Biochemist: The target is a cupin domain-containing protein from Flavobacteriales.

Target sequence: MIRYNQLDSLHDSTKSLSVNVLFEGKEGVTRSLQINKDGILAEHITKTDAILICVTGEVVYEDEKNNLKTLKAGDFYKIEPQVKHWVKGIENSQLLLIK

Starting minibinder sequence: SRKLIYDVAKTVYRYVTAVVKGKFKNISKEQVDFILDENFELLDDYYKKTKNKFVKNLMDAINKYKKSVKKGKFKKNADDLLKKAKDLMKYLSQ

Predicted complex (target, then binder):
Amino acid sequence: MIRYNQLDSLHDSTKSLSVNVLFEGKEGVTRSLQINKDGILAEHITKTDAILICVTGEVVYEDEKNNLKTLKAGDFYKIEPQVKHWVKGIENSQLLLIK
Amino acid sequence: SRKLIYDVAKTVYRYVTAVVKGKFKNISKEQVDFILDENFELLDDYYKKTKNKFVKNLMDAINKYKKSVKKGKFKKNADDLLKKAKDLMKYLSQ
């Protein structure tokens, strides 16, 4: 059996929201996010552009500009800087946040 | 803008409250650290332009809190951080 790192192994599976640094590059950082069903990455603002990628599961992105986007595995969304947004888990989900 | 910085202070208040006082859903210390890092640069940009002492006080409280979390002794610094966030919100909402 070949075993490699899995995104979900970076998180406590019982936490509805968990955030860890996956990779810190010279110019940016990639974070691994676990958002379980009904979990919420609560309202917040980012300074810079970011890409949110749904790797497994399903989440809904919503922001103060009335954008609402459902992200399933393979979907991504570019988060506008300085716009208040939040993300809710529809299914147990593993995501990447790339900056 | 004043509204952006108000929203930053509110976000800091909500997230730190969630960890310290258990007021919100399971928000982890890692998520709080992430939110503090993301918003600190916005505060710094605003401070450089305005030299607002309430913004500086919040920035200093964030740094103090983050250091104390790494050492596991964060409660007093978290209370101070919450106070500074509230003070900035009050100032900006005149």
């Amino acid at each position: 059996m070949i075993r490699y790192n899995q995104l979900d192994s970076l998180h406590d599976s019982t936490k509805s929201l968990s955030v860890n640094v996956l990779f810190e590059g010279k110019e940016g950082v990639t974070r691994s996010l676990q958002i379980n069903k009904d979990g919420i990455l609560a309202e917040h603002i980012t300074k810079t552009d970011a890409i949110l990628i749904c790797v497994t599961g399903e989440v809904v992105y919503e922001d103060e500009k009335n954008n609402l986007k459902t992200l399933k595995a393979g979907d991504f969304y570019k988060i506008e800087p300085q716009v208040k947004h939040w993300v809710k888990g529809i299914e147990n989900s593993q995501l990447l946040l790339i900056k | 803008s004043r509204k952006l910085i108000y929203d930053v202070a509110k976000t800091v208040y909500r997230y730190v409250t969630a960890v310290v006082k258990g007021k919100f859903k399971n928000i982890s210390k890692e998520q709080v650290d992430f939110i503090l890092d993301e918003n600190f640069e916005l505060l710094d940009d605003y401070y450089k332009k305005t030299k607002n002492k309430f913004v500086k006080n919040l920035m200093d409280a964030i740094n103090k809190y983050k250091k104390s979390v790494k050492k596991g002794k964060f409660k007093k610094n978290a209370d101070d951080l919450l106070k500074k966030a509230k003070d900035l919100m009050k100032y900006l909402s005149q």

Structural biologist: The complexes are computed models, and the binding outcomes are predicted from them, not measured.

Biochemist: Is it fair to say that the mutant with glutamate in place of the binder's Gln31 outperforms the starting design?

Structural biologist: No, predicted performance is on par. The replacement puts a negative charge on helix 2, but neither version docks convincingly, so there are no contacts to compare. The starting design remains the incumbent, our best so far.

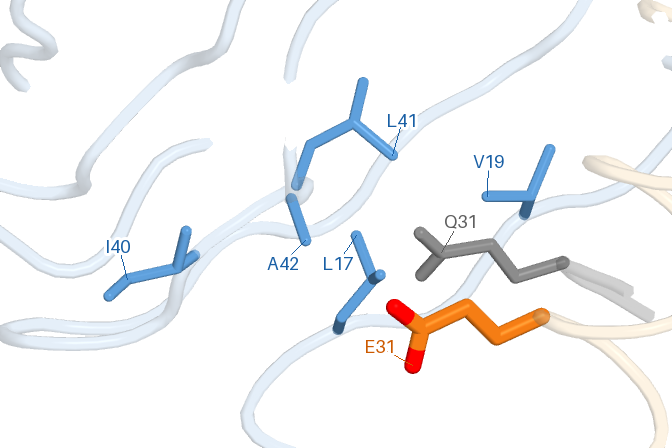
Glutamate in place of Gln31, with the old side chain gray, the new one orange, and target residues including Leu17, Val19 and Ile40 blue. Each close-up shows one of several predicted models, with close polar atoms joined by dashes; a bond that most other predictions lack is treated as absent in the text.

Biochemist: Does binding survive methionine in place of Leu4 intact?

Structural biologist: It is predicted to be about the same. This exchanges one hydrophobic side chain for another on helix 1, and the binder still has no reliable placement on the target. Leu4 stays.

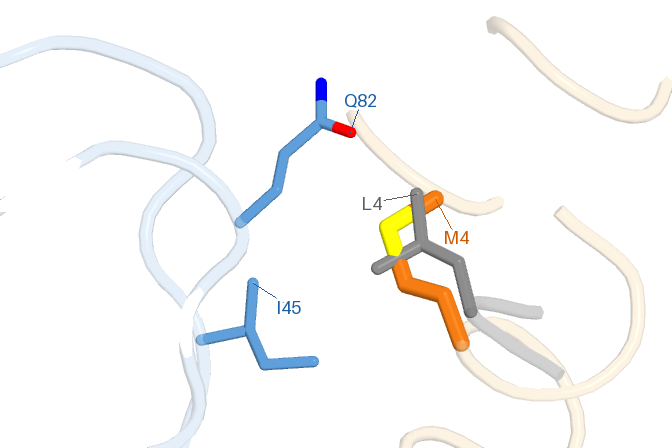
Methionine in place of Leu4, with target Ile45 and Gln82.

Biochemist: Does tyrosine in place of Phe34 improve recognition of the target?

Structural biologist: No, predicted recognition is unaffected. The mutant does acquire a defined placement, with the tyrosine on helix 2 lying against the target's strand residues Val19, Arg31 and Leu97. An aromatic ring suits those largely aliphatic side chains, but it brings no clear advantage, so Phe34 stays.

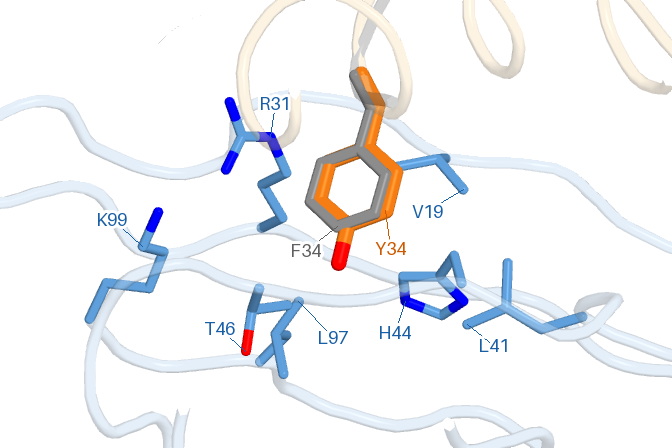
Tyrosine in place of Phe34, with target residues including Val19, Arg31 and Leu97.

Biochemist: With leucine in place of Thr11, does the binder hold on more tightly?

Structural biologist: Seemingly yes, in the prediction. Where the threonine version has no settled position, Leu11 on helix 1 rests against the target's loop at Glu43, His44 and Ile45. A larger, nonpolar side chain plausibly covers that stretch better than a short one bearing a hydroxyl. This mutant becomes the incumbent.

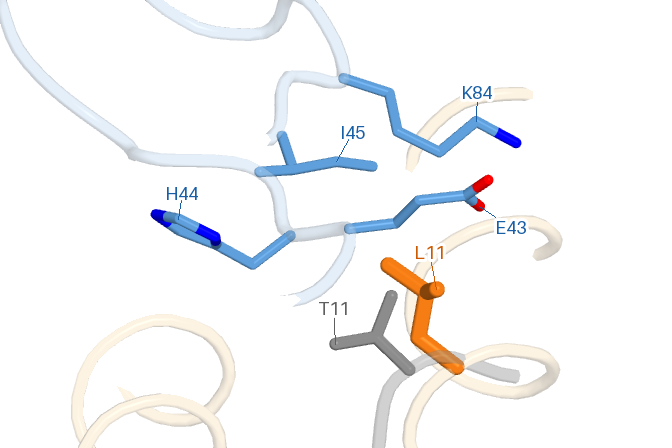
Leucine in place of Thr11, with target Glu43, His44, Ile45 and Lys84.

Biochemist: Would you say valine in place of Leu42 outperforms that incumbent?

Structural biologist: Yes, it is predicted to bind better. On helix 2, Leu42 touches target Ile45 and Lys47, while valine keeps only Lys47. Elsewhere, binder Glu38 gains contact with target His44 and a hydrogen bond to Thr46, and binder Gln31 switches its hydrogen bond from the backbone of target Ile40 to that of Leu17. Binder Tyr15 loses its bond to the target's Glu43 backbone, and binder Glu30 its salt bridge with target Lys15. The smaller side chain may let the helix settle differently. Val42 is carried forward.

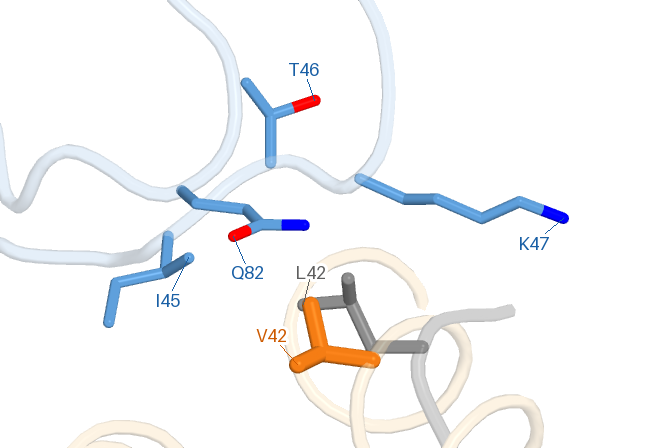
Valine in place of Leu42, with target Ile45, Thr46, Lys47 and Gln82.

Biochemist: Does binding come through intact with valine in place of Asp7?

Structural biologist: No, predicted binding weakens sharply. Asp7 on helix 1 only grazes target Ile45, and valine makes no lasting contact, so the local picture hardly explains the loss. The wider interface shifts, though: binder Leu11 loses target His44 and Lys84, Gln31 and Tyr15 revert to their earlier backbone partners, and binder Phe34 picks up His44. That rearrangement may be the cost. Asp7 stays.

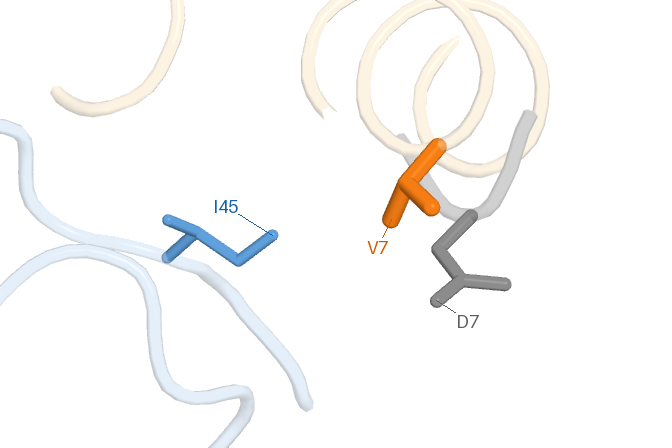
Valine in place of Asp7, with target Ile45.

Biochemist: On the present incumbent, does glutamate in place of Gln31 confer better recognition?

Structural biologist: No, modelled recognition worsens. Gln31 both touches target Leu17 and hydrogen-bonds to its backbone; glutamate keeps the touch but loses the bond. An amide can donate a hydrogen bond where a carboxylate cannot, which may matter now that the binder has a defined seat. Gln31 is retained.

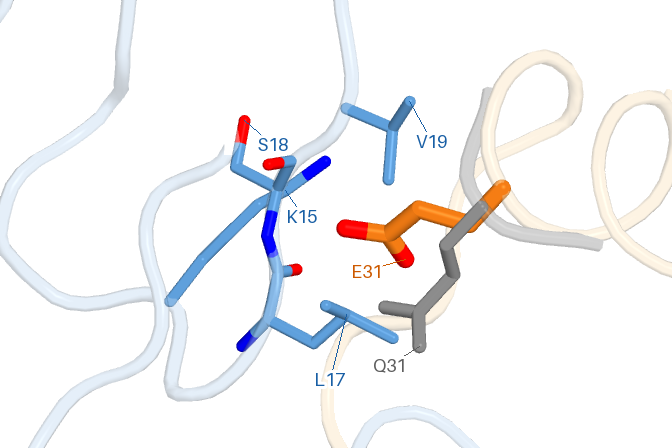
Glutamate in place of Gln31, with target Lys15, Leu17, Ser18 and Val19.

Biochemist: Does the mutant with glutamine in place of Asn39 grip more tightly?

Structural biologist: Seemingly yes, and the predicted gain is large. Asn39 on helix 2 hydrogen-bonds to the backbone of target Ile45. Glutamine, longer by a methylene, keeps that bond and also reaches target His44. Binder Phe34 now meets His44 too, although binder Gln31 gives up its bond to Leu17. Fuller packing around the histidine is a likely reason for the gain. This is the new incumbent.

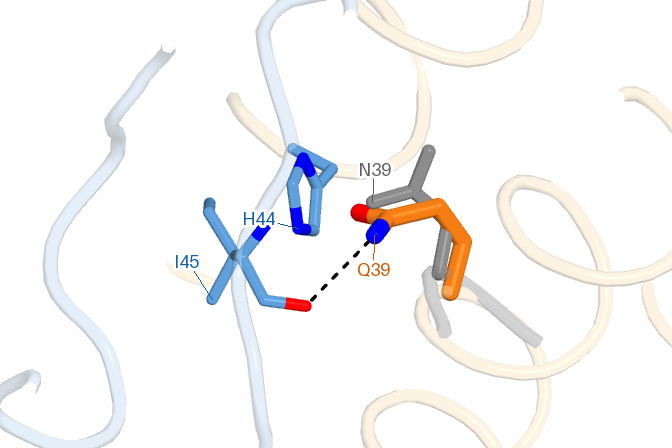
Glutamine in place of Asn39, with target His44 and Ile45.

Biochemist: Is it fair to say glycine in place of Ser28 beats the incumbent?

Structural biologist: No, they are computed to be on par. Either residue in this binder loop only brushes target Lys15. The backbone of binder Lys25 gains a hydrogen bond to target Ser16, without evident benefit, so Ser28 stays.

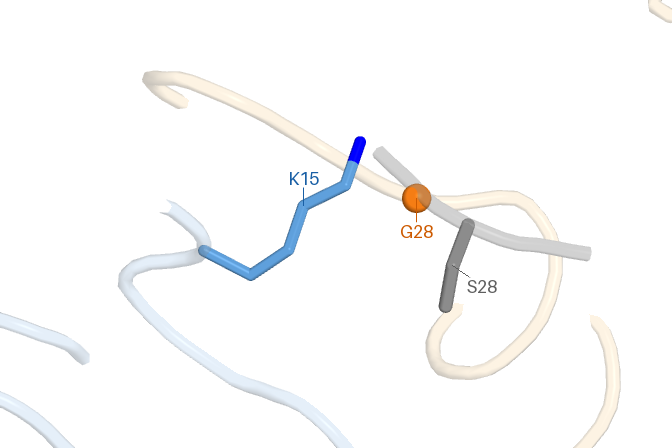
Glycine in place of Ser28, with target Lys15.

Biochemist: Does binding survive leucine in place of Gln39?

Structural biologist: Yes, it is predicted to remain intact. Leucine cannot make glutamine's hydrogen bond to the target's Ile45 backbone, but it nestles against both His44 and Ile45. That suggests reaching His44 is what counts, and that nonpolar contact can stand in for the bond. With nothing gained, Gln39 remains.

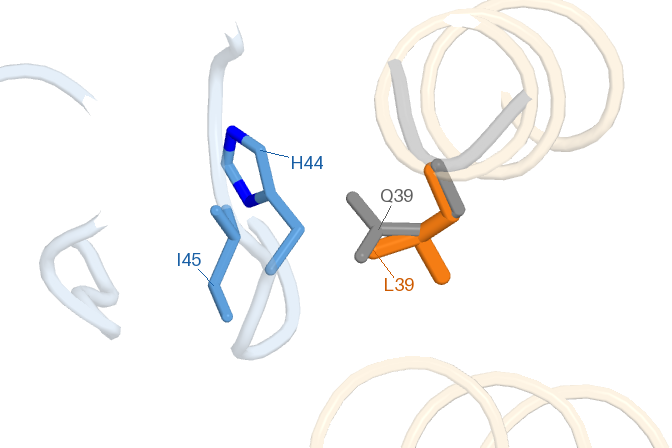
Leucine in place of Gln39, with target His44 and Ile45.

Biochemist: Does aspartate in place of Glu30 improve recognition?

Structural biologist: No, computed recognition is unaffected. Both acidic side chains on helix 2 merely skim target Val19 and Asn20. A close approach of like charges, binder Asp7 and target Glu64, disappears, but to no apparent advantage. The incumbent stands.

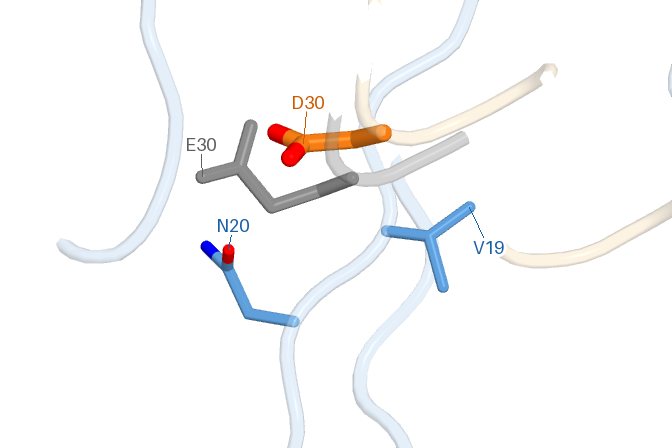
Aspartate in place of Glu30, with target Val19 and Asn20.

Biochemist: Does leucine in place of Glu38 give a tighter hold?

Structural biologist: Seemingly not; the predicted grip loosens. From helix 2, Glu38 lies against target His44, hydrogen-bonds to Thr46 and forms a salt bridge with Lys99. Leucine preserves only the His44 contact, and binder Phe34 loses its own contact with that histidine. A site offering a hydroxyl and a positive charge appears to want the carboxylate, so Glu38 stays.

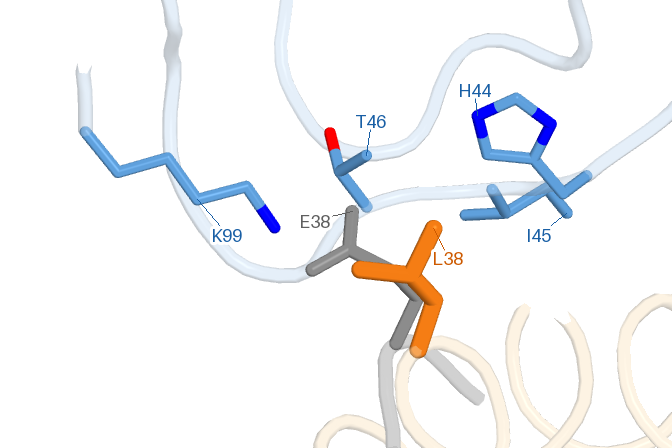
Leucine in place of Glu38, with target His44, Ile45, Thr46 and Lys99.

Biochemist: Would you say the mutant with serine in place of Glu30 outperforms the incumbent?

Structural biologist: Yes, it does in the prediction. Where glutamate hardly engages, serine sits against target Val19 and hydrogen-bonds to its backbone. The neighbouring binder loop also gains hydrogen bonds, from the Lys25 backbone to target Ser16 and from Ser28 to the target's Leu17 backbone. Since shortening to aspartate makes little difference, a small, neutral hydroxyl is probably what lets the binder approach this strand. Ser30 is carried forward.

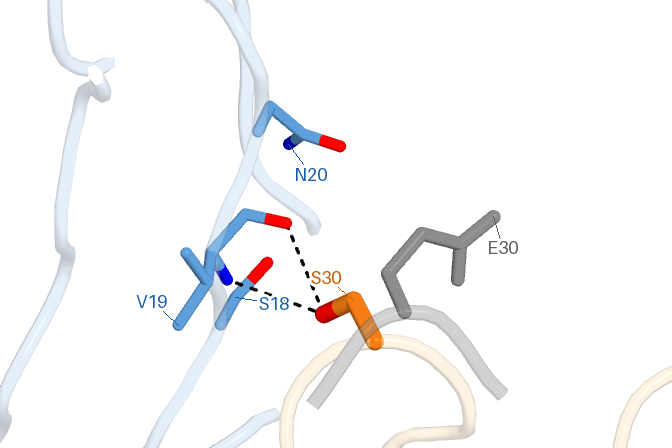
Serine in place of Glu30, with target Ser18, Val19 and Asn20.

Biochemist: Is binding preserved with asparagine in place of Leu4?

Structural biologist: No, it is predicted to weaken greatly. Leu4 leans on target Ile45 and Gln82, whereas asparagine hydrogen-bonds to the side chain and backbone of Gln82 and leaves Ile45. Binder Leu11 also loses Ile45, and binder Phe24 loses target Ala42. There are gains, including salt bridges from binder Lys3 to target Glu64 and from binder Glu41 to target Lys99, but they apparently cannot repay the lost hydrophobic packing. Leu4 stays.

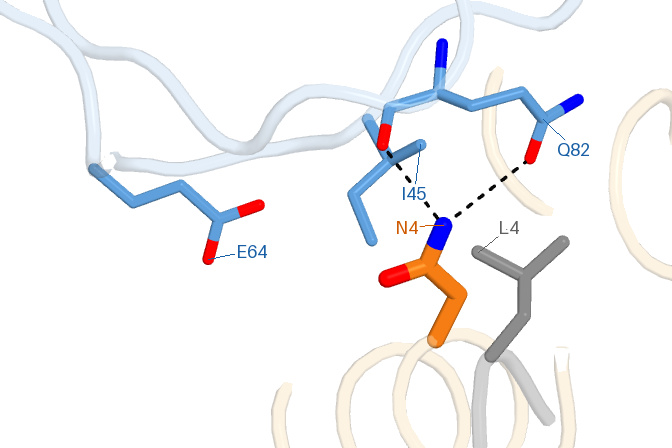
Asparagine in place of Leu4, with target Ile45, Glu64 and Gln82.

Biochemist: Does aspartate in place of Lys48 confer improved recognition?

Structural biologist: No, recognition is expected to be much the same. This reverses a charge on helix 2, but neither side chain consistently reaches the target, which probably explains the indifference. Lys48 is kept.

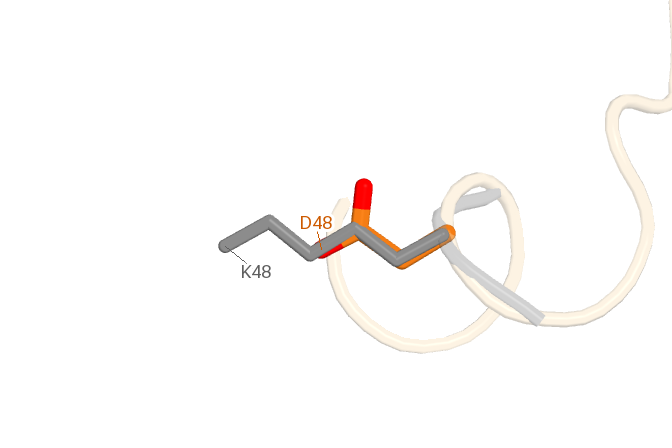
Aspartate in place of Lys48, with no target residue near enough to draw.

Biochemist: Now that Ser30 is present, does glycine in place of Ser28 tighten the hold?

Structural biologist: Seemingly not; the modelled grip stays similar. Ser28 now rests on target Lys15 and bonds to the Leu17 backbone. Glycine drops that bond and only grazes Lys15, while binder Glu41 loses target Lys47. The contacts do not explain why these losses cost so little. The incumbent keeps its serine.

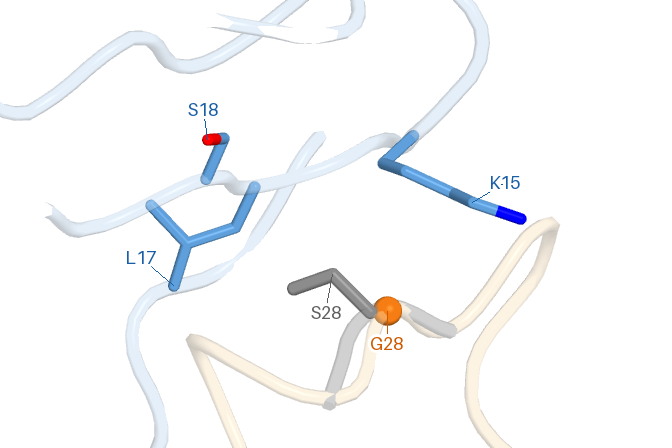
Glycine in place of Ser28, with target Lys15, Leu17 and Ser18.

Biochemist: Is it fair to say phenylalanine in place of Tyr91 outperforms the incumbent?

Structural biologist: No, predicted performance is level. The replacement removes a hydroxyl on helix 4, where neither ring has a persistent contact with the target. Tyr91 stays.

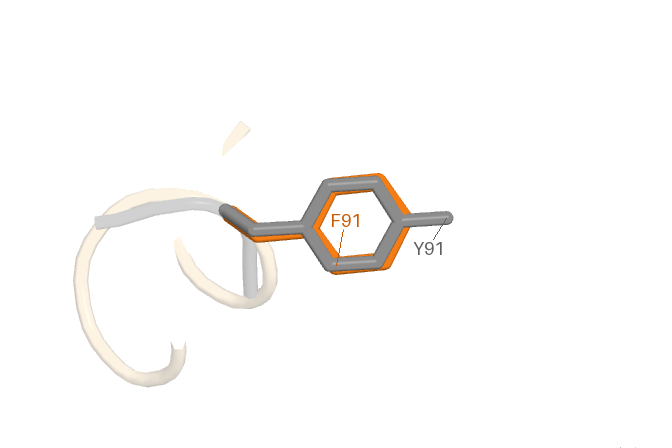
Phenylalanine in place of Tyr91, with no target residue near enough to draw.

Biochemist: Which design is best overall?

Structural biologist: The one with leucine in place of Thr11, serine in place of Glu30, glutamine in place of Asn39 and valine in place of Leu42. It is predicted to bind far better than the start, with a confidently modelled interface.

Final sequence: SRKLIYDVAKLVYRYVTAVVKGKFKNISKSQVDFILDEQFEVLDDYYKKTKNKFVKNLMDAINKYKKSVKKGKFKKNADDLLKKAKDLMKYLSQ

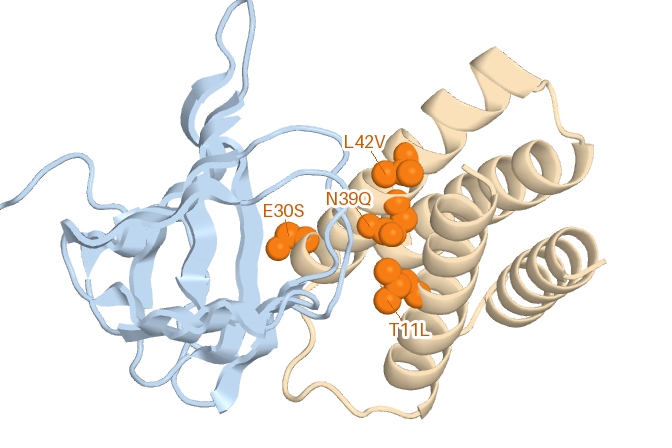
The whole final complex, with the target pale blue, the binder pale orange, and side chains that differ from the start as orange spheres.

Biochemist: So what does this target want from a binder?

Structural biologist: The predictions favor close packing around the target's loop from Ala42 to Lys47. On binder helix 1, that means hydrophobic side chains at positions 4 and 11. On helix 2, it means glutamine or leucine at 39 to reach target His44, a compact valine at 42, and glutamate at 38 for target Thr46 and Lys99. Along the target strand carrying Leu17 and Val19, they favor neutral polar residues: serine at binder position 30 and glutamine at 31. The binder's aromatic Phe34 covers target Val19, Arg31, Leu41, His44 and Leu97. Salt bridges join binder Arg14 to target Glu43 and binder Asp45 to target Lys47, though no mutant tests them.

The predictions argue against asparagine at binder position 4, valine at 7, leucine at 38, and acidic residues at 30 or 31. Replacements away from the interface, at 48 and 91, make little difference, and extra polar bonds appear to be a poor trade when they cost the packing of helix 1 against target Ile45.